# Minibinder variants against a bacterial DUF309 protein

The target was a bacterial DUF309 domain-containing protein.

Target sequence: MRLLLVNEKENISRLFHAGLGHYHSKNFFDAHEVWEELWSEYYLADRKFIQGLIQLSVSFVHLENGNVKGAKSLLKKCREKFESFSGIQRGINMKVLLESIEQVHTAYEAEDFPNDFDWDLVPVLE

Starting binder: MILSEEEREELKDFFEDYVDRAEDLADFLEASKDKSEKREERISMLRMYIRMFKRALKDGDFEAAEEVKEQFMEVLKEIKQ

Backbone model:
Amino acid sequence: MRLLLVNEKENISRLFHAGLGHYHSKNFFDAHEVWEELWSEYYLADRKFIQGLIQLSVSFVHLENGNVKGAKSLLKKCREKFESFSGIQRGINMKVLLESIEQVHTAYEAEDFPNDFDWDLVPVLE
Amino acid sequence: MILSEEEREELKDFFEDYVDRAEDLADFLEASKDKSEKREERISMLRMYIRMFKRALKDGDFEAAEEVKEQFMEVLKEIKQ
């Protein structure tokens, strides 16, 4: 098991919040890139949570690229990762996040999907 | 062999995170319309690593799993460049 150093903790926080900035701006490709750097460069106790954020972001990248199968697959995977967490994880309310993901899942399963997908359904990470 | 059942499950869970990432990366590359030999080679290599990962974990061979993880991480670093 790797121990976190104080400077390493600051770098982890910086990368995490940079990814939130990209995600908030709906720059999902950039969000996934930054969080992948975080995941790759550090041994994190909450590795599954970070992987869930990557999968959520890539679900929307797939949707933007017209890959419906990929979008659905990644949404299901991130939901499974997030279900291992409860309460507040890195400042994010997990109950609210999972509820938001369920709304996206319902939209992904709609008869007219992917047509007219409501991008306001993108989960808010807070 | 000396590992407790709890230690084996922890290691399996650790390596399964890498399998999951490898599968997601291969799927991402396949969804790309880029048909270059380099990207096709990367996809082929990732599918091979995924199979080797799964076999190692099924056999409880964590030395083999660590070796495959190292190879996968090299591919991941190359793609990020």

All structures and effects described here are model predictions, and none has been tested in the lab.

## Helix 1 and the target's polar face

The D24P form of the binder was predicted to grip the target far less tightly. D24, in the binder's first helix, had hydrogen-bonded to target Q55 and formed a salt bridge with target K77. With proline, the model could not place the binder reliably. Proline has neither a carboxylate nor the backbone NH a helix needs, so it probably damaged both the contacts and the helix presenting them.

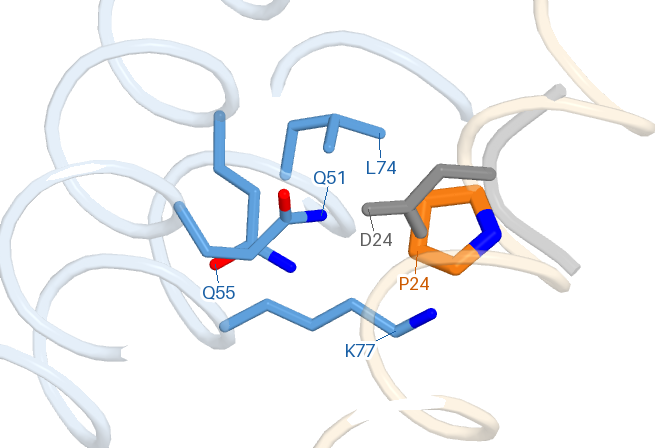
D24P laid onto the earlier design's pose near target Q51, Q55, L74 and K77, with the old side chain gray, the new one orange and target residues blue. Each close-up shows one of several predicted models, with close polar atoms joined by dashes; only those that persist from model to model count as bonds in the text.

With Y18W, D20E, R21Q and F28L installed in helix 1, the binder was predicted to be superior, and this became the working design. W18 kept the tyrosine's contact with target W39, offering a broader ring. E20 retained target Q55 and K81 but gave up K77. Q21 traded a salt bridge to target E36 for hydrogen bonds to E36 and Q51, staying against W39 and also reaching I54. L28 kept target V58 and V61 and exchanged F29 for H32 and H62.

Meanwhile, binder M73 and K80 in helix 3 stopped resting against target S40 and E36. Glutamine's ability to both donate and accept hydrogen bonds may have helped, as may leucine's smaller size, but no single change could be credited.

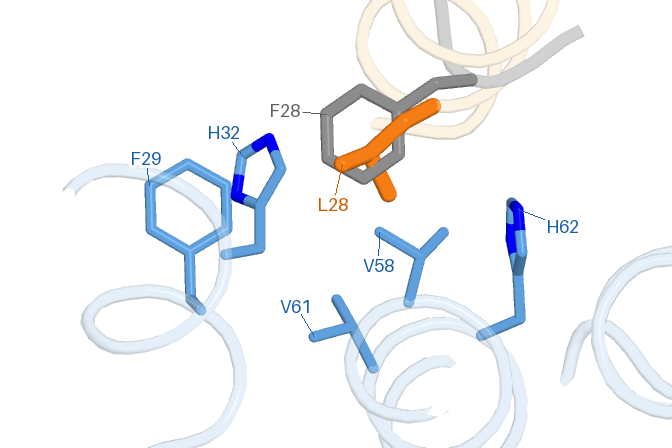
F28L among target F29, H32, V58, V61 and H62.

D13E gave a predicted loss of affinity. In the working design, D13 on helix 1 formed salt bridges with target R47 and K48, whereas glutamate held only K48. The charge was the same, so the extra methylene probably put the carboxylate in a poorer position.

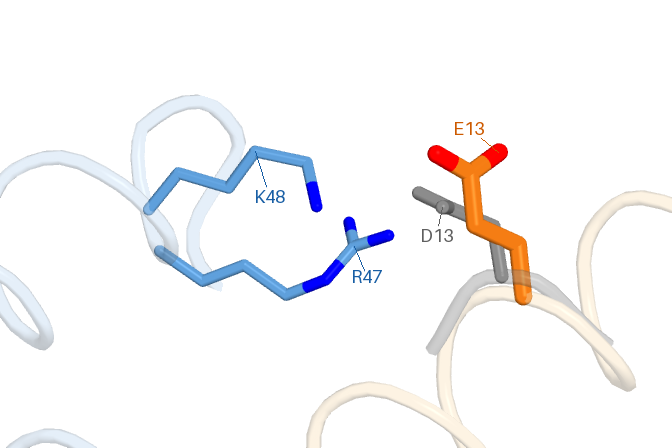
D13E beside target R47 and K48.

## Side-chain size along helix 1

The form carrying E10D, E20W, L25H and L28W was predicted to hold the target much more weakly, and had no dependable docking position. Binder E10 had only grazed target R47, but E20 had engaged Q55 and K81, L25 had leaned on E36, and L28 had sat among H32, V58, V61 and H62. Losing an acid and adding bulky rings could have spoiled the fit in several places.

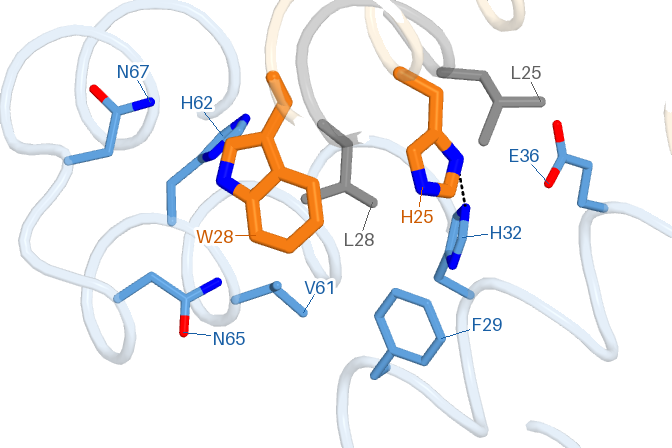
L28W and L25H with target F29, H32, E36, V61, H62, N65 and N67.

With D13Y, E20R, Q21L and L28F, the model predicted an inferior binder. It docked differently, and none of these positions kept a consistent contact. The changes removed the acid facing target R47 and K48, put a positive charge opposite K81, and took away the amide that bonded to E36 and Q51. Any of those could have mattered, as could the larger ring at binder position 28.

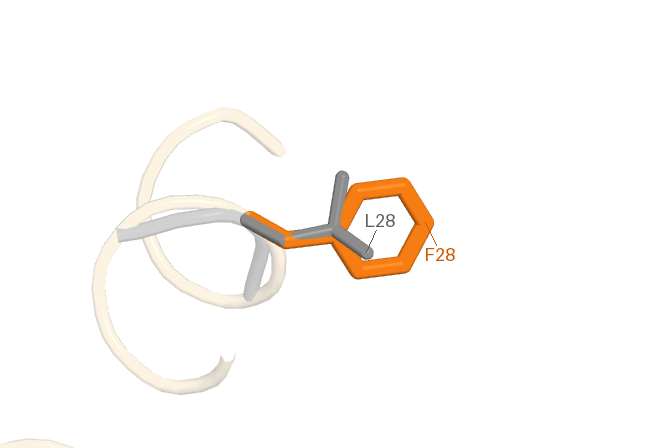
L28F with the old binder laid onto the new pose, where no target residue is close enough to draw.

F14Y with L28I lowered the predicted affinity. Y14, on helix 1, kept phenylalanine's contact with target R47 and added W39. I28 kept target V58 and H62 and gained F29, but lost H32 and V61. Isoleucine branches closer to the backbone than leucine and may have filled this patch less well, though this variant alone could not separate the changes.

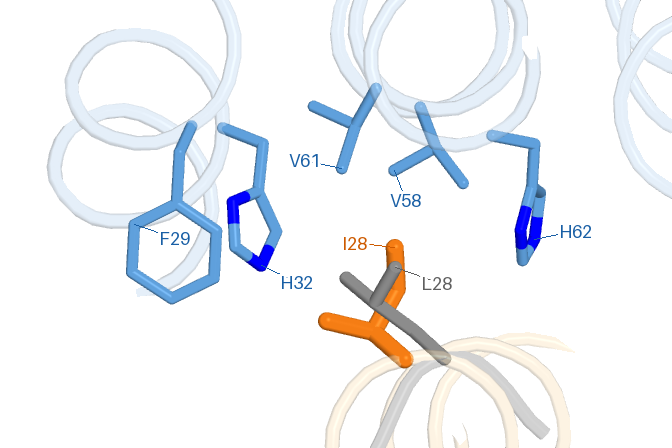
L28I among target F29, H32, V58, V61 and H62.

The F14Y, W18Y, Q21R and L28F form was expected to grip far less tightly. It restored the starting residues at binder positions 18, 21 and 28. Y14 and Y18 still lay against target R47 and W39, respectively. R21 regained its salt bridge to target E36 but lacked Q51 and I54, and F28 traded H32 and H62 for F29. Binder M73 returned to target S40, while binder D17 lost a backbone hydrogen bond to target Q51. The result supported W18, Q21 and L28 as a group.

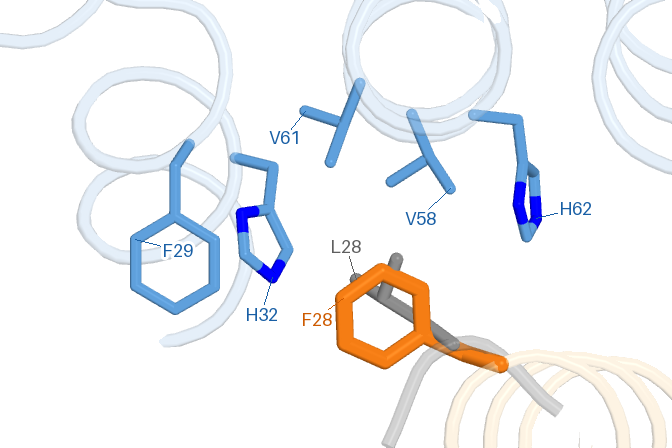
L28F against target F29, H32, V58, V61 and H62.

Installing W18V, Q21V, D24W and K33H made for a poorer predicted binder. It adopted another pose, with no lasting contact at any changed position. Valine could replace neither the ring against target W39 nor the hydrogen bonds to E36 and Q51, and it is a weak helix former. Tryptophan removed the charge paired with target K77. Binder K33, in a loop, had only brushed target N65, so it seemed the least likely cause.

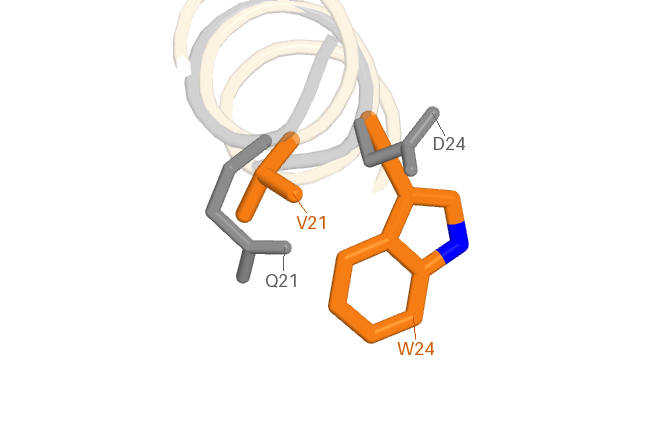
Q21V and D24W with the old binder laid onto the new pose, with no target residue near enough to show.

## Target E36 and the edges of the site

L25I with K80R brought a predicted affinity gain, and both were carried into the working design. I25 rested against target E36, as leucine had. On helix 3, the salt bridge from binder position 80 moved from target E33 to E36. Arginine's broad guanidinium group pairs well with carboxylates, which offered one explanation, but a better fit from isoleucine was also possible.

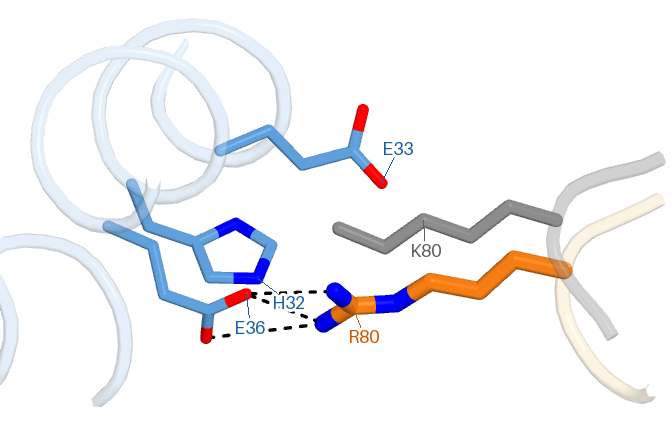
K80R near target H32, E33 and E36.

The form with D13Q, D17E, L28I and R80E was predicted to bind far less tightly, and the model settled on no trustworthy pose. The changes neutralized one acid facing target R47 and K48, lengthened the other, and reshaped the side chain beside V58. They also put a negative charge opposite target E36. Disrupted charge pairing on both helices was a plausible cause.

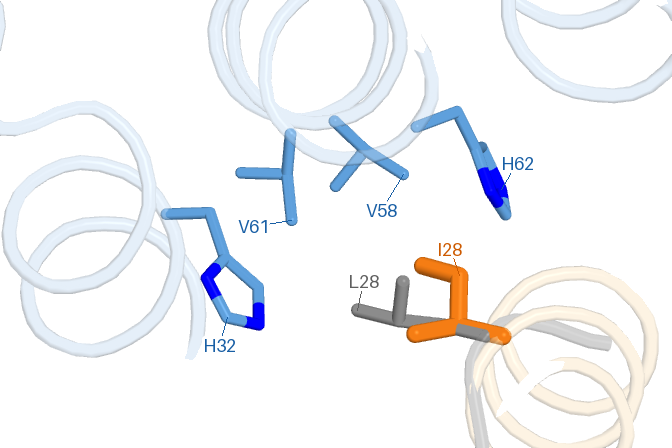
L28I laid onto the earlier design's pose, near target H32, V58, V61 and H62.

With A31S, the binder was predicted to be about equivalent, and the working design kept alanine. At the end of helix 1, A31 only skimmed target H62 and N67. Serine added an equally faint contact with N65, and its hydroxyl apparently found no firm partner.

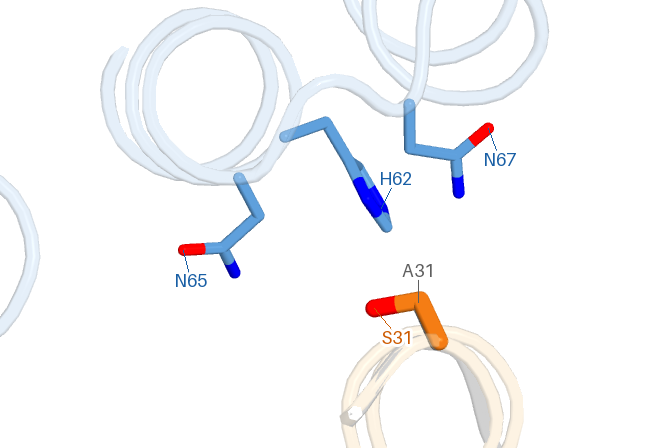
A31S near target H62, N65 and N67.

I25H led to a predicted drop in affinity. Histidine stayed against target E36 and even added a hydrogen bond to it, while binder D17 lost its close packing with target K48. The contacts did not clearly explain the drop. Perhaps the new bond failed to repay the cost of taking a polar ring out of water.

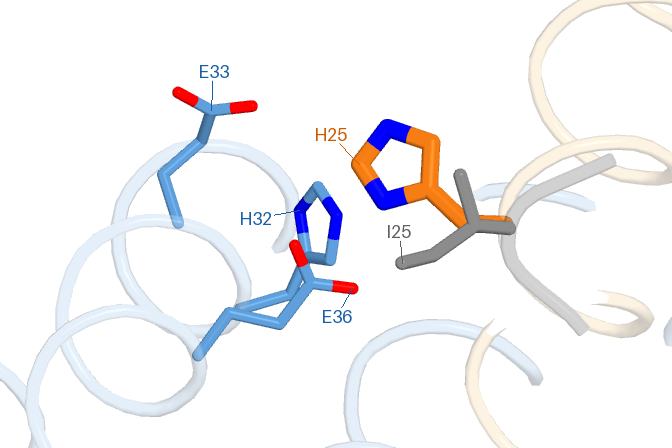
I25H beside target H32, E33 and E36.

The S32G form was predicted to grip about as tightly as the working design, and was not kept. Neither serine nor glycine in this binder loop made a persistent target contact. Binder D17 again lost its packing with target K48, suggesting that this contact mattered little.

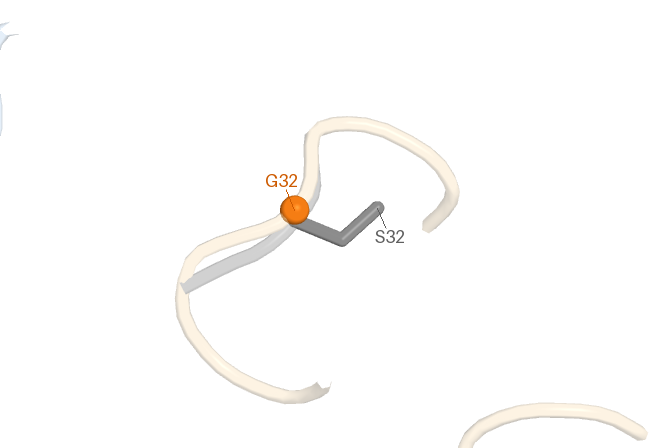
S32G, with no target residue close enough to draw.

## Around target R47 and K48

With D17Y installed, the predicted binder was far inferior. D17, on helix 1, had formed salt bridges with target R47 and K48. Tyrosine kept the backbone hydrogen bond to target Q51, hydrogen-bonded to K48 and lay against K48 and K81, but it carried no charge. Binder D13 also lost its salt bridges to R47 and K48. Neutral contacts apparently could not replace that charge network.

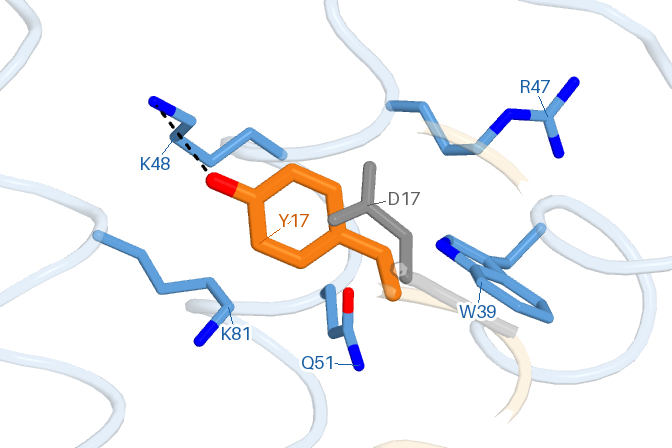
D17Y among target W39, R47, K48, Q51 and K81.

F14L with R80L caused a large predicted affinity loss. The binder docked differently, and neither leucine held a stable contact. F14 had offered a flat ring to target R47, and R80 a positive charge to target E36. Leucine supplies neither, though each change's share of the loss was unclear.

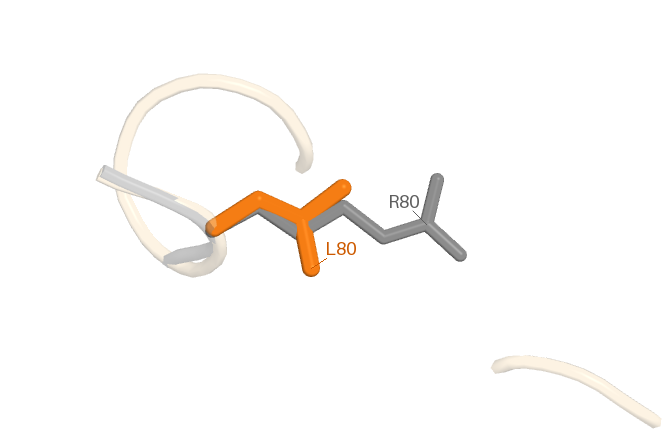
R80L with the old binder laid onto the new pose, where no target residue is within drawing range.

The F14Y form was predicted to grip more tightly and became the working design. Tyrosine lay against target R47 as phenylalanine had. Binder W18 gained contact with target S40, and binder D17 stopped packing against target K48. A more polar ring might suit this charged patch, although no new hydrogen bond appeared. The result also suggested that the accompanying changes, including L28I, had caused the earlier losses with F14Y, with the caveat that those variants lacked I25 and R80.

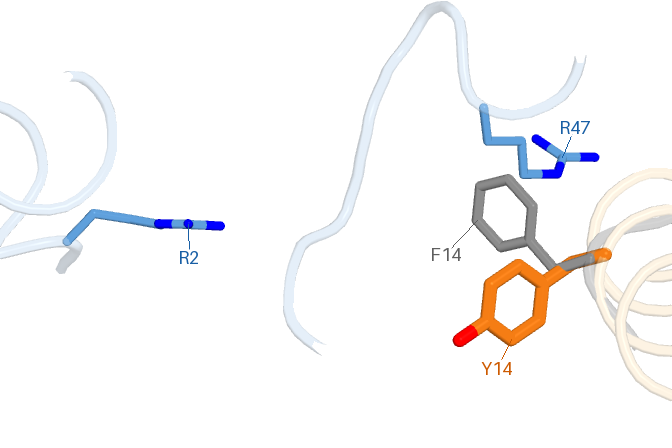
F14Y with target R2 and R47.

## Between helices 1 and 3

With D24E and L76K, the model predicted a much weaker binder. E24 kept the contacts with target Q55, L74 and K77 and pressed more closely on Q55. On helix 3, L76 had scarcely reached target E36, whereas K76 formed salt bridges with E33 and E36. Binder L28 also gained target F29. However, binder Q21 lost its hydrogen bond to E36, and binder R80 lost its salt bridge there. The lysine may have displaced better partners, or the longer acid may have shifted helix 1.

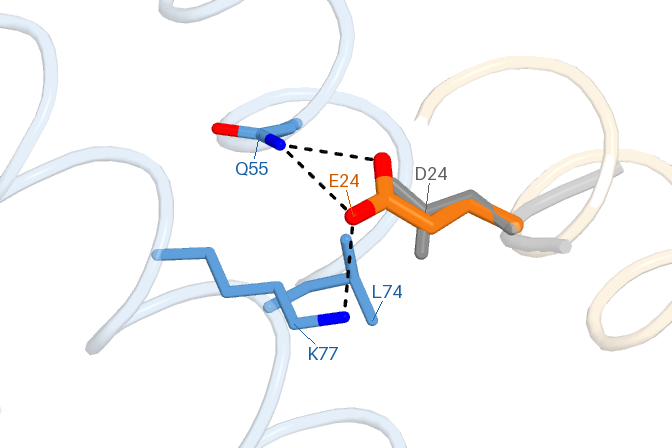
D24E beside target Q55, L74 and K77.

## What this target wants from a binder

The best design combined F14Y, Y18W, D20E, R21Q, L25I, F28L and K80R. It was predicted to bind far better than the starting binder, with a confidently modelled interface.

Final binder: MILSEEEREELKDYFEDWVEQAEDIADLLEASKDKSEKREERISMLRMYIRMFKRALKDGDFEAAEEVKEQFMEVLKEIRQ

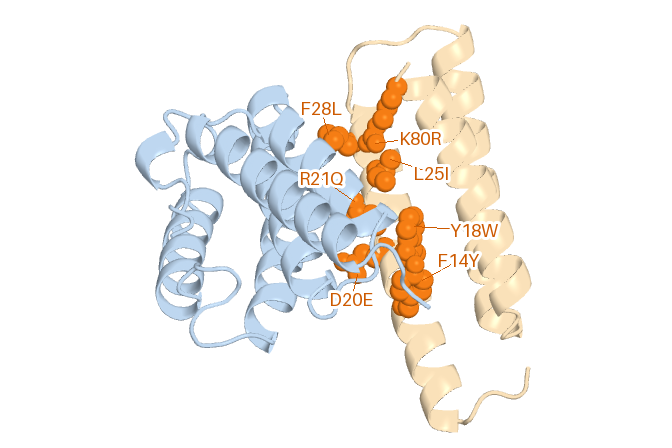
The final complex, with the target pale blue, the binder pale orange and side chains that differ from the start as orange spheres.

The predictions favored an unbroken helix 1 presenting acids to the target's basic residues. Aspartates at binder positions 13 and 17 paired with target R47 and K48, and these had the clearest support from single changes. Binder E20 and D24 met target K81 and K77, respectively, and shared Q55.

Alongside the acids, the models favored binder Y14 against target R47, W18 against W39 and S40, and the neutral amide of Q21 bonding to E36 and Q51. Medium aliphatic side chains came next, with binder I25 against target E36 and L28 among H32, V58 and H62. From helix 3, binder R80 paired with target E33 and E36. Except for Y14, these residues arrived in groups, so their individual value was less certain. Small substitutions at binder positions 31 and 32 made little difference.

The predictions argued against proline in helix 1, lengthening D13, replacing D17 with an aromatic ring, and histidine at position 25. With less certainty, they disfavored aromatic or beta-branched residues at 28, removing the positive charge at 80, and crowding target E36 with another cation. New hydrogen bonds and salt bridges were no guarantee of better predicted binding, especially when existing ones were lost along the way.